The starting design was an antibody Fv directed at an HTH Crp-type domain-containing protein from a Gemmatimonadota bacterium.

Target sequence: MSRRLRRVDEKVGSLVLLDVNGRVAQLLLDLADEAGSDKITRRLTHHTIAQMIGSSRETVSRTMRELVDRGYIEISRREILIRDRAALEASAGRS

Starting design: VH: QVQLVQSGAEVKKPGESVKVSCKASGYTFTSYALHWVRQAPGQGLEWMGWIVARRDNTQYNEKFKGRVTITADKSTSTAYMELSSLRSEDTAVYYCARAGPGRYYWGQGTTVTVSS VL: DIQMTQSPSSLSASVGDRVTITCKASQNDFLDLAWYQQKPGKAPKLLISSDNKLHSGVPSRFSGSGSGTDFTLTISSLQPEDFATYFCQQVVYTPSTFGQGTKVEIK

Predicted starting complex, target first:
């Protein structure tokens, strides 16, 4: 019937079921999987991340800081590094 | 009520090693990064590295790489920082700190004096 | 590394004066800034977290503000007990980095 409508429905469902922490974690894991690496070198602003997951820049910034505080990720000038992938997966609801 | 209690002052000679302890309470020890930061006399603060005790994940400031080792004992909720091949310029107050929302929670500091 | 450039390095002021200390970050996204007071021989004492959140028990004469790369700590009416060194810390980027400090001396 409509593969594109199912993808949109799945995306909306994912955003509704996950809190912002889970949505950010899922996005970071998706980007890392696309790159084949735990280093995410795409230059994404918190504004862009907020648009991608349907949240505010302020909320994304707060979420990213919590991931850093817990040591799940590191943020440097040029990249985001996943430091504890299992923990990030748990946050995203992936087992 | 996050508390970080560090071991006492140390006096060392150049070439020796020092190991400073940091006992944590008031939070789940394995759930947050614990950092080490030092402050030489009359100078600013300098980040040395961190550990997350859940999986013993560590990262070190490249300046100290090869001389610093950060470890944790989950059973006692205690982190350790060992600095080897000490030099006089390693004389400093060494702090452990836990990352938190928009801040660090600081231990009381441990003075390490390296003199010949 | 993200550099935090703090100014001034020292200042002298009278009791009752308004004091302003600035930190400038070398990069302008993802920042979360803390301000600390430190007296000789003591661990840093938190004043402001998350750019502008006054820590519990800190007098309301302290305030933090800023956006982008430019951040300010303000003491609206300097008191004798405010004689200390103040510094900022960014807590988002690894390694966490600190301003070099501002020594506030009472005239």
């Amino acid at each position: 019937m409509s593969r594109r409508l199912r993808r949109v429905d799945e995306k909306v469902g994912s955003l509704v079921l996950l809190d912002v922490n889970g949505r950010v974690a899922q996005l970071l894991l998706d980007l890392a999987d696309e790159a084949g690496s735990d280093k995410i070198t795409r230059r994404l602003t918190h504004h862009t991340i907020a648009q991608m997951i349907g949240s505010s820049r302020e909320t994304v910034s707060r979420t990213m800081r919590e991931l850093v505080d817990r040591g799940y990720i590191e943020i440097s000038r040029r990249e985001i590094l996943i430091r504890d992938r299992a923990a990030l997966e748990a946050s995203a609801g992936r087992s | 009520q996050v508390q970080l209690v560090q071991s006492g002052a140390e006096v060392k000679k150049p070439g020796e090693s020092v190991k400073v302890s940091c006992k944590a309470s008031g939070y789940t020890f394995t759930s947050y990064a614990l950092h080490w930061v030092r402050q030489a006399p009359g100078q600013g603060l300098e980040w040395m590295g961190w550990i997350v005790a859940r999986r013993d994940n560590t990262q070190y400031n490249e300046k100290f790489k090869g001389r610093v080792t950060i470890t944790a004992d989950k059973s006692t909720s205690t982190a350790y920082m060992e600095l080897s091949s000490l030099r006089s310029e390693d004389t400093a107050v060494y702090y452990c700190a836990r990352a938190g929302p928009g801040r660090y929670y600081w231990g009381q500091g441990t003075t390490v004096t390296v003199s010949s | 590394d993200i550099q935090m450039t703090q100014s001034p390095s020292s200042l002298s002021a009278s009791v009752g004066d308004r004091v302003t200390i600035t930190c400038k970050a070398s990069q302008n996204d993802f920042l979360d800034l803390a301000w600390y007071q430190q007296k000789p021989g003591k661990a840093p004492k938190l004043l402001i977290s998350s750019d502008n959140k006054l820590h519990s028990g800190v007098p309301s004469r302290f305030s933090g503000s800023g956006s982008g790369t430019d951040f300010t700590l303000t003491i609206s009416s300097l008191q004798p007990e405010d004689f200390a060194t103040y510094f900022c810390q960014q807590v988002v980027y690894t390694p966490s980095t600190f301003g070099q400090g501002t020594k506030v001396e009472i005239k």

Numbering is sequential along each chain, and binder residues are labelled VH or VL. All structures and binding outcomes here were computed, and none was measured.

VH CDR-H1 lay against target helix residues E66, D69 and R70, while CDR-H2 reached target E74, R83 and D84. VL CDR-L1 met target H46 and R65, and CDR-L3 ran along the target strand from E74 to S76. Each variant was compared with the reference, the best design up to that point.

## Variant 1: VL F30T and VL T94Q

VL F30 packed on target H46 and I75, while VL T94 rested on target E74 and paired backbones with I75. Following these changes, the target was predicted to be bound worse than by the starting design.

The pose shifted: VL T30 held no steady contact, and VL Q94 hydrogen-bonded to the backbone of target A50 and S55. Losing the aromatic packing, the strand pairing or both may have freed the Fv to move.

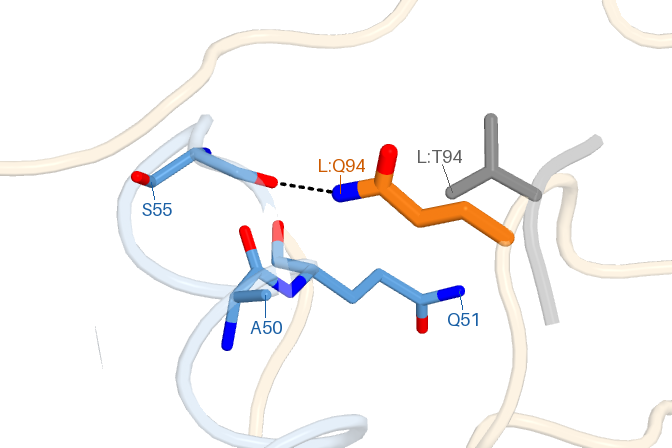
VL T94Q near target A50, Q51 and S55, with the old binder laid onto the new pose (old side chain gray, new orange, target residues blue). Throughout, dashed lines are the polar contacts of just the one model drawn; the text counts only contacts that most of the models share.

## Variant 2: VH Y32D and VL D32Y

VH Y32 hydrogen-bonded to target E66 and R70 and packed on D69 and R70. VL D32 formed a salt bridge with target R65. In the model, the pair appeared to impair binding severely.

No reliable pose emerged. Plausibly, VH D32 was repelled by the target's nearby acids, while VL Y32 could not balance the charge of R65.

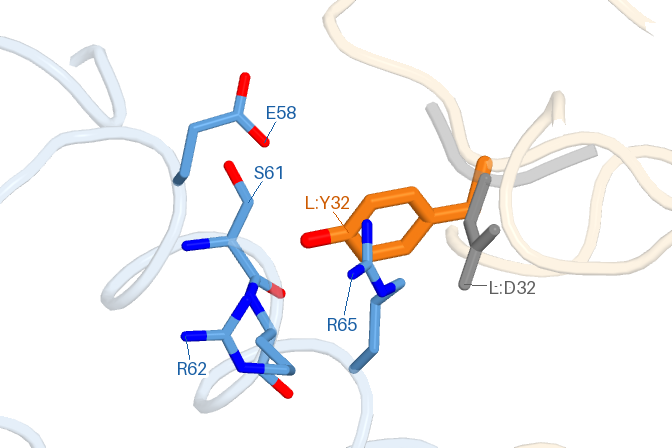
VL D32Y laid onto the earlier pose, near target E58, S61, R62 and R65.

## Variant 3: VH P101G and VL D32E

VH P101, in CDR-H3, only grazed target D69, and VL D32 was paired with target R65. Predicted affinity increased greatly over the reference, and both changes were carried forward.

VL E32 kept the salt bridge and packing, and VH G101 lightly touched target R65 and D69. VH R55 gained packing on target D84, while VH Y32 lost its bond to E66. The longer acid may have reached R65 more comfortably, or glycine may have relaxed the loop; the contacts did not explain so large a gain.

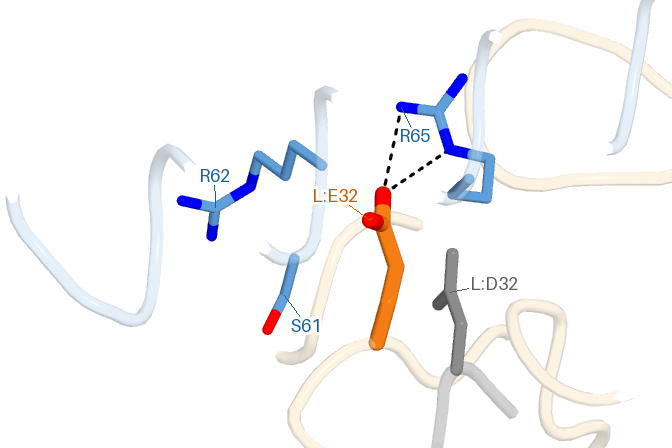
VL D32E beside target S61, R62 and R65.

## Variant 4: VL V92I and VL Y93H

In CDR-L3, VL V92 packed on target R65, and VL Y93 on target I75 and S76. With both changes in place, modelled binding was stronger, and this became the reference.

VL I92 still lay on R65, and VL H93 on I75. VH Y32 regained its bond to target E66, VL T94 gained one to E74, and VL F30 reached L44, although some VL packing on target R65 and R77 was lost. The loop may have seated better overall.

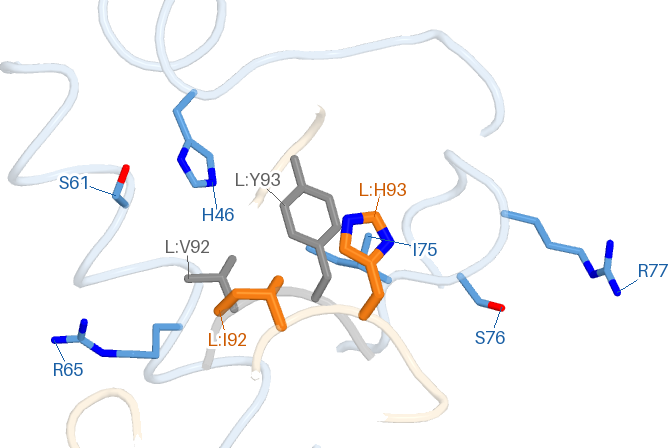
VL V92I and Y93H among target H46, S61, R65, I75, S76 and R77.

## Variant 5: VH R54F and VH G102K

VH R54 formed a salt bridge with target D84, packed on Y72 and hydrogen-bonded to the R70 backbone. VH G102 skimmed target R65. In silico, the changes were expected to lower affinity sharply.

The complex could not be placed with confidence. Phenylalanine cannot make the arginine's polar bonds, and lysine may have brought unwelcome positive charge toward R65.

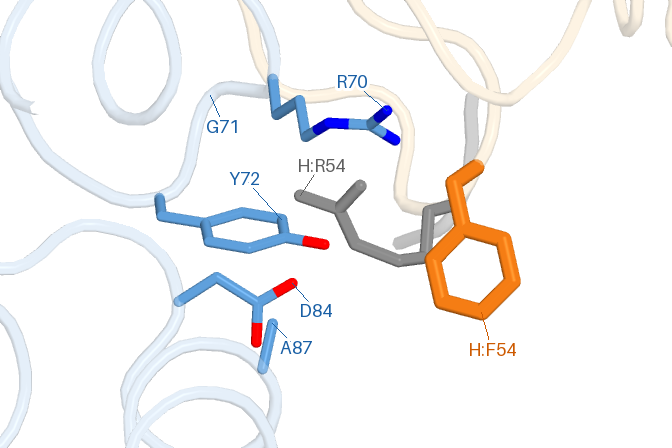
VH R54F near target R70, G71, Y72, D84 and A87.

## Variant 6: VH W50N and VH G100A

VH W50 packed against and hydrogen-bonded to target E74, and VH G100 lay at the edge of target D69. Afterward, the target was predicted to be bound about as well as by the reference, which was kept.

VH N50 bonded to target R83 instead, VH A100 stayed marginal, and VL T94 lost its bond to E74. The large ring seemed dispensable, perhaps because a new polar contact compensated.

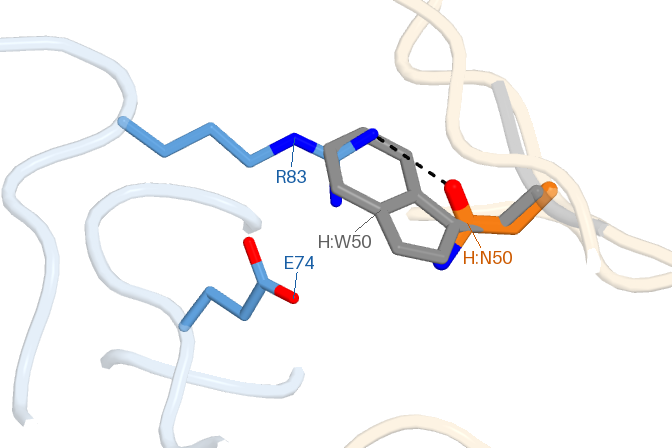
VH W50N beside target E74 and R83.

## Variant 7: VH A33S and VH R54Y

VH A33 shared a backbone-to-backbone hydrogen bond with target D69, and VH R54 contacted target R70, Y72 and D84. These changes appeared to weaken computed binding greatly.

VH S33 kept its bond and added another to the D69 backbone, but VH Y54 scarcely reached D84. VH W50 and VL T94 both lost bonds to target E74. The missing salt bridge was a likely cause, though the serine was not tested alone.

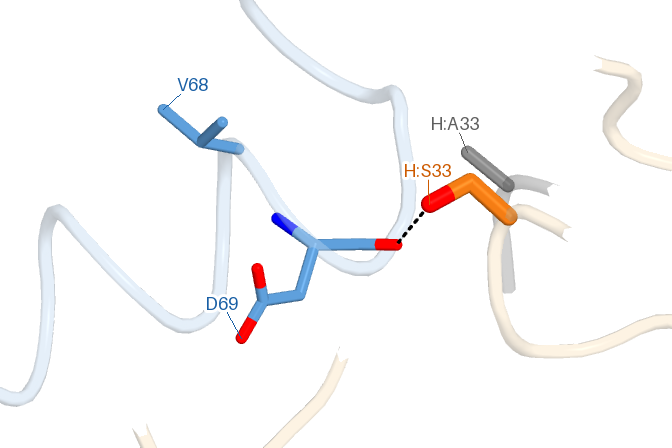
VH A33S beside target V68 and D69.

## Variant 8: VH S31L and VL E32L

VH S31 brushed target R70, while VL E32 packed on target R65 and paired with its charge. Predicted affinity fell far below that of the reference.

VH L31 made only glancing contact with target R70 and Y72. VL L32 still packed on R65 but without the salt bridge, which suggested that a hydrophobic side chain could not replace the acid.

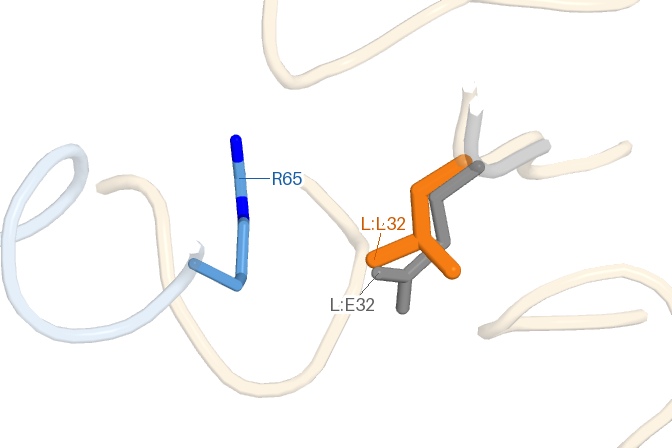
VL E32L against target R65.

## Variant 9: VH S31D and VH R55V

VH S31 sat lightly by target R70, and VH R55 had both packing and a salt bridge with target D84. With the changes in place, modelled binding was about the same, and neither was retained.

VH D31 remained peripheral, and VH V55 still packed on D84. VH V52 gained packing on target G71 and VH G101 a backbone bond to D69, while VH W50 lost its bond to E74. The charge at VH 55 looked expendable, perhaps because VH R54 could still pair with D84.

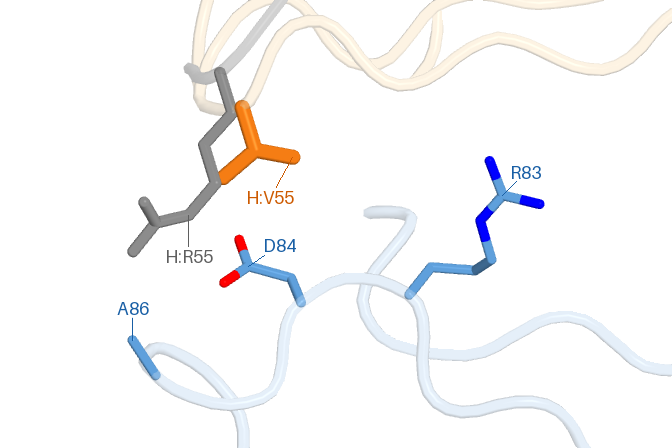
VH R55V near target R83, D84 and A86.

## Variant 10: VH S31D and VH V52F

VH S31 just reached target R70, and VH V52 lightly touched target R70 and G71. In silico, this combination was expected to reduce affinity drastically.

No dependable pose was found. Since VH S31D had been tolerated in variant 9, phenylalanine was the likelier cause, probably lacking room against the target backbone at G71.

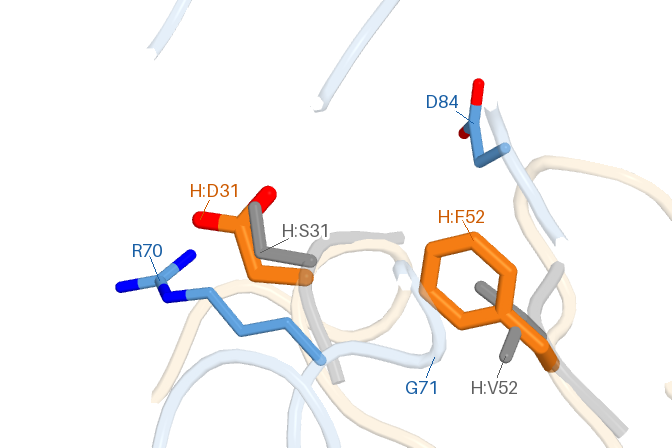
VH V52F and S31D near target R70, G71 and D84.

## Variant 11: VH V52Y and VL H93R

VH V52 lay close to target R70 and G71, and VL H93 packed on target I75. Following the changes, the target was predicted to be bound far worse.

Again the pose was uncertain, consistent with an aromatic ring crowding VH 52. VL R93 may also have been repelled by the arginines just beyond the target strand.

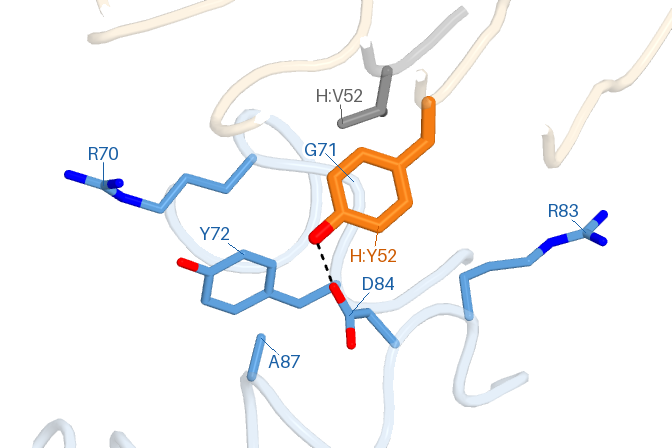
VH V52Y near target R70, G71, Y72, R83, D84 and A87.

## Variant 12: VL D29L and VL H93V

VL D29 formed salt bridges with target R43 and R78, and VL H93 rested on target I75. The pair appeared to impair modelled binding.

VL L29 packed on target R77, and VL V93 on I75 and S76. However, VL F30 left I75, VL T94 lost its backbone bond to S76, and VH W50 lost its bond to E74. A looser hold on the strand may have mattered as much as the lost salt bridges.

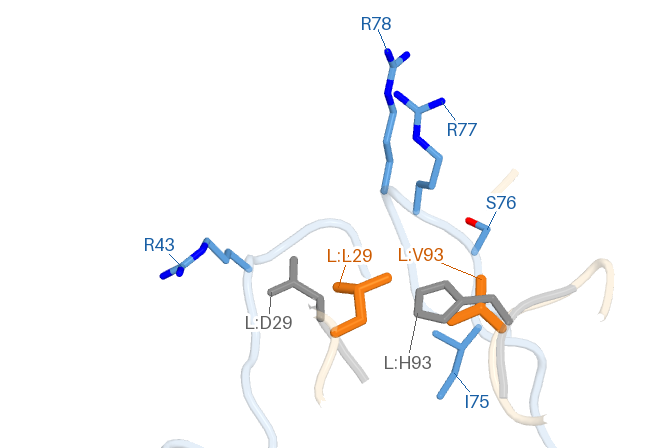
VL H93V and D29L near target R43, I75, S76, R77 and R78.

## Variant 13: VH A99K and VL F30H

VH A99 grazed target D69, while VL F30 spread across target L44, T45, H46 and I75. Computed affinity decreased steeply relative to the reference.

VH K99 packed on D69 without forming a salt bridge, and VH G101 gained a backbone bond there. VL H30 touched only H46, and VL T94 lost bonds to target E74 and S76. As with threonine earlier, a smaller, more polar residue at VL 30 probably covered this patch poorly, though the lysine may have contributed.

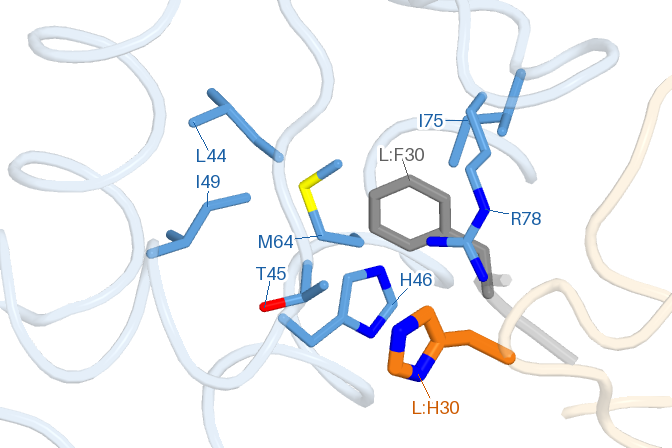
VL F30H among target L44, T45, H46, I49, M64, I75 and R78.

## Variant 14: VH N57T and VL D29F

VH N57 made slight contact with target R83, and VL D29 bridged target R43 and R78. With both changes, predicted binding was about equal to that of the reference, which stayed.

VH T57 had no lasting contact, and VH W50 and VL T94 lost their bonds to target E74. VL F29 packed on target I75 and R78, which may have offset the lost salt bridges in a way leucine had not.

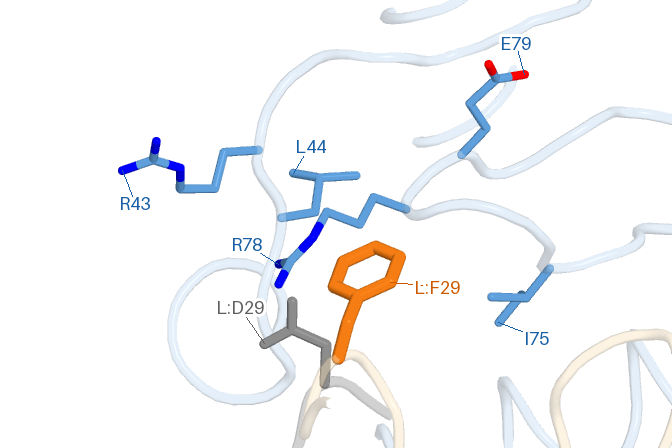
VL D29F near target R43, L44, I75, R78 and E79.

## Variant 15: VH V52S and VH R55I

VH V52 skirted target R70 and G71, and VH R55 packed and charge-paired with target D84. In silico, the changes were expected to raise affinity, and both were carried forward.

VH S52 only brushed R70, VH I55 kept the packing on D84, and VH R54 gained packing on target A87. Smaller neighbours may have let R54 settle more closely, although neither change was isolated.

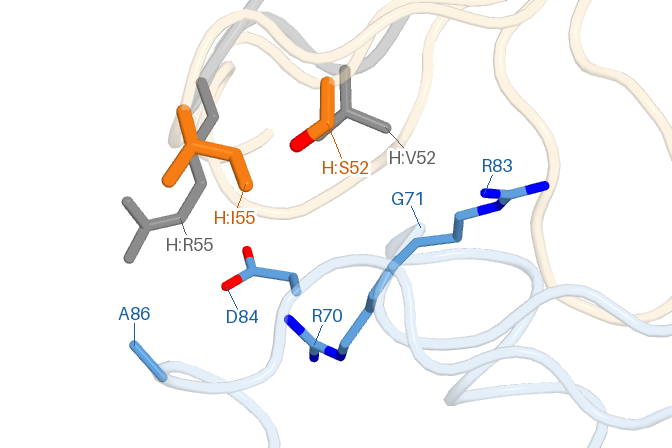
VH R55I and V52S near target R70, G71, R83, D84 and A86.

## Variant 16: VH R54G and VL T94S

VH R54 now paired with target D84 and packed on A87. VL T94 bonded to target E74 and, through its backbone, to I75 and S76. After the changes, the target was predicted to be bound much less well.

VL S94 preserved all of threonine's contacts, whereas VH G54 made no steady ones. VL F30 also slipped off I75. This pointed mainly to the missing arginine, in line with variants 5 and 7.

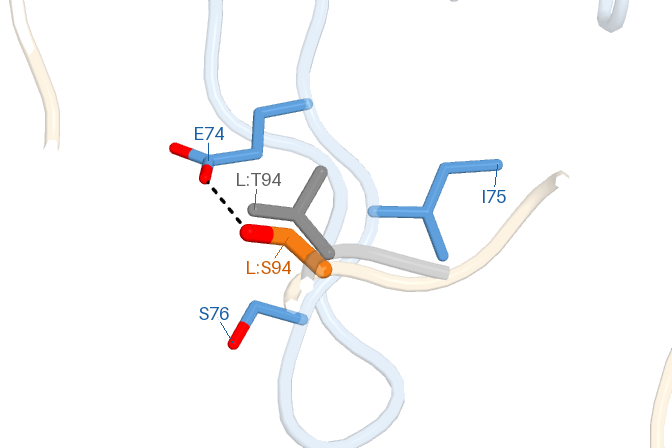
VL T94S along target E74, I75 and S76.

## Variant 17: VH I55Y and VH N57I

VH I55 packed on target D84, and VH N57 hydrogen-bonded to the backbone of target R83. In the model, these changes appeared to damage binding badly.

No convincing pose remained. Tyrosine may have been too bulky at VH 55. Isoleucine could not supply asparagine's side-chain bond, although threonine had been tolerated at VH 57 in an earlier background.

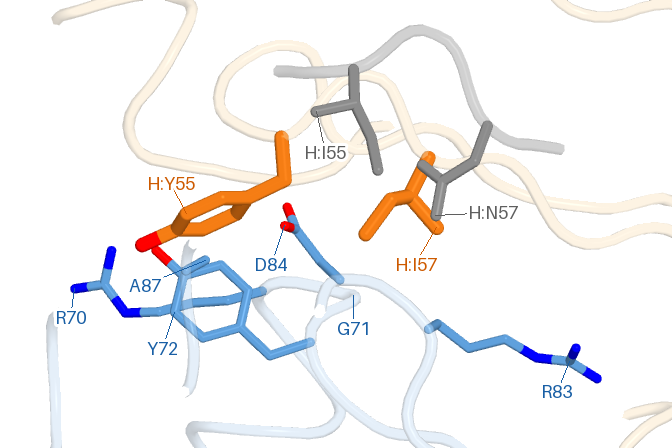
VH I55Y and N57I laid onto the earlier pose, near target R70, G71, Y72, R83, D84 and A87.

## Variant 18: VH Y32F and VL Q27R

VH Y32 hydrogen-bonded to target E66 and R70 and packed on both and on D69. VL Q27 lay at the fringe of target R78. Predicted affinity was roughly maintained, and the reference was kept.

VH F32 packed only on R70, and VL R27 placed a like charge near R78. VL D29 lost its salt bridge to R78, and VL S50 its bond to target R65. The contacts did not explain why these losses cost so little.

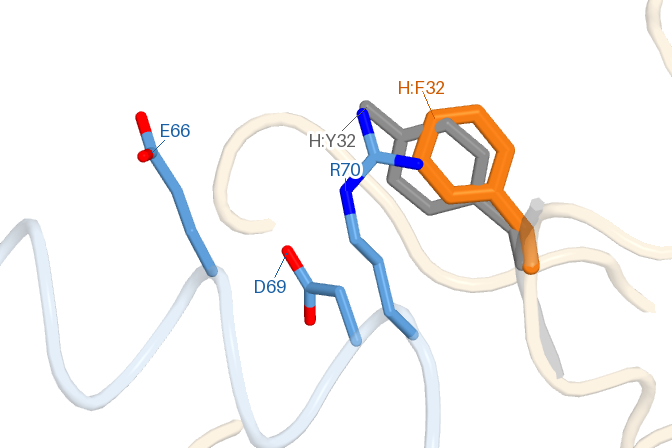
VH Y32F beside target E66, D69 and R70.

## The final design and what the target favors

The best design was variant 15, carrying VH V52S, R55I and P101G with VL D32E, V92I and Y93H. It had a confidently modelled interface and was predicted to bind far better than the start.

Final design: VH: QVQLVQSGAEVKKPGESVKVSCKASGYTFTSYALHWVRQAPGQGLEWMGWISARIDNTQYNEKFKGRVTITADKSTSTAYMELSSLRSEDTAVYYCARAGGGRYYWGQGTTVTVSS VL: DIQMTQSPSSLSASVGDRVTITCKASQNDFLELAWYQQKPGKAPKLLISSDNKLHSGVPSRFSGSGSGTDFTLTISSLQPEDFATYFCQQVIHTPSTFGQGTKVEIK

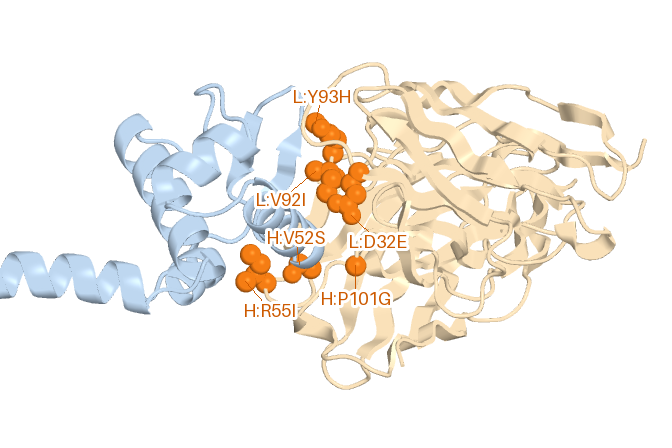
The whole final complex, with the target pale blue, the binder pale orange and the side chains that differ from the start as orange spheres.

The predictions favored two charge pairs: an acid at VL 32, glutamate in the best design, against target R65, and arginine at VH 54 against target D84. They also favored phenylalanine at VL 30 over target H46 and I75, and an aromatic ring at VH 32 on target R70. Backbone bonds from VH A33 to target D69 and from VL T94 to target I75 were present in both the starting and final designs.

Around these, the models preferred a small residue at VH 52, a branched aliphatic one at VH 55, glycine at VH 101, and isoleucine and histidine at VL 92 and 93. VH 31, VH 50 and VL 29 tolerated some substitutions. Because changes came in pairs, all these assignments remain inferences. The predictions argued against aromatic bulk at VH 52 or 55, smaller polar residues at VL 30, and removing the charge from VL 32 or VH 54.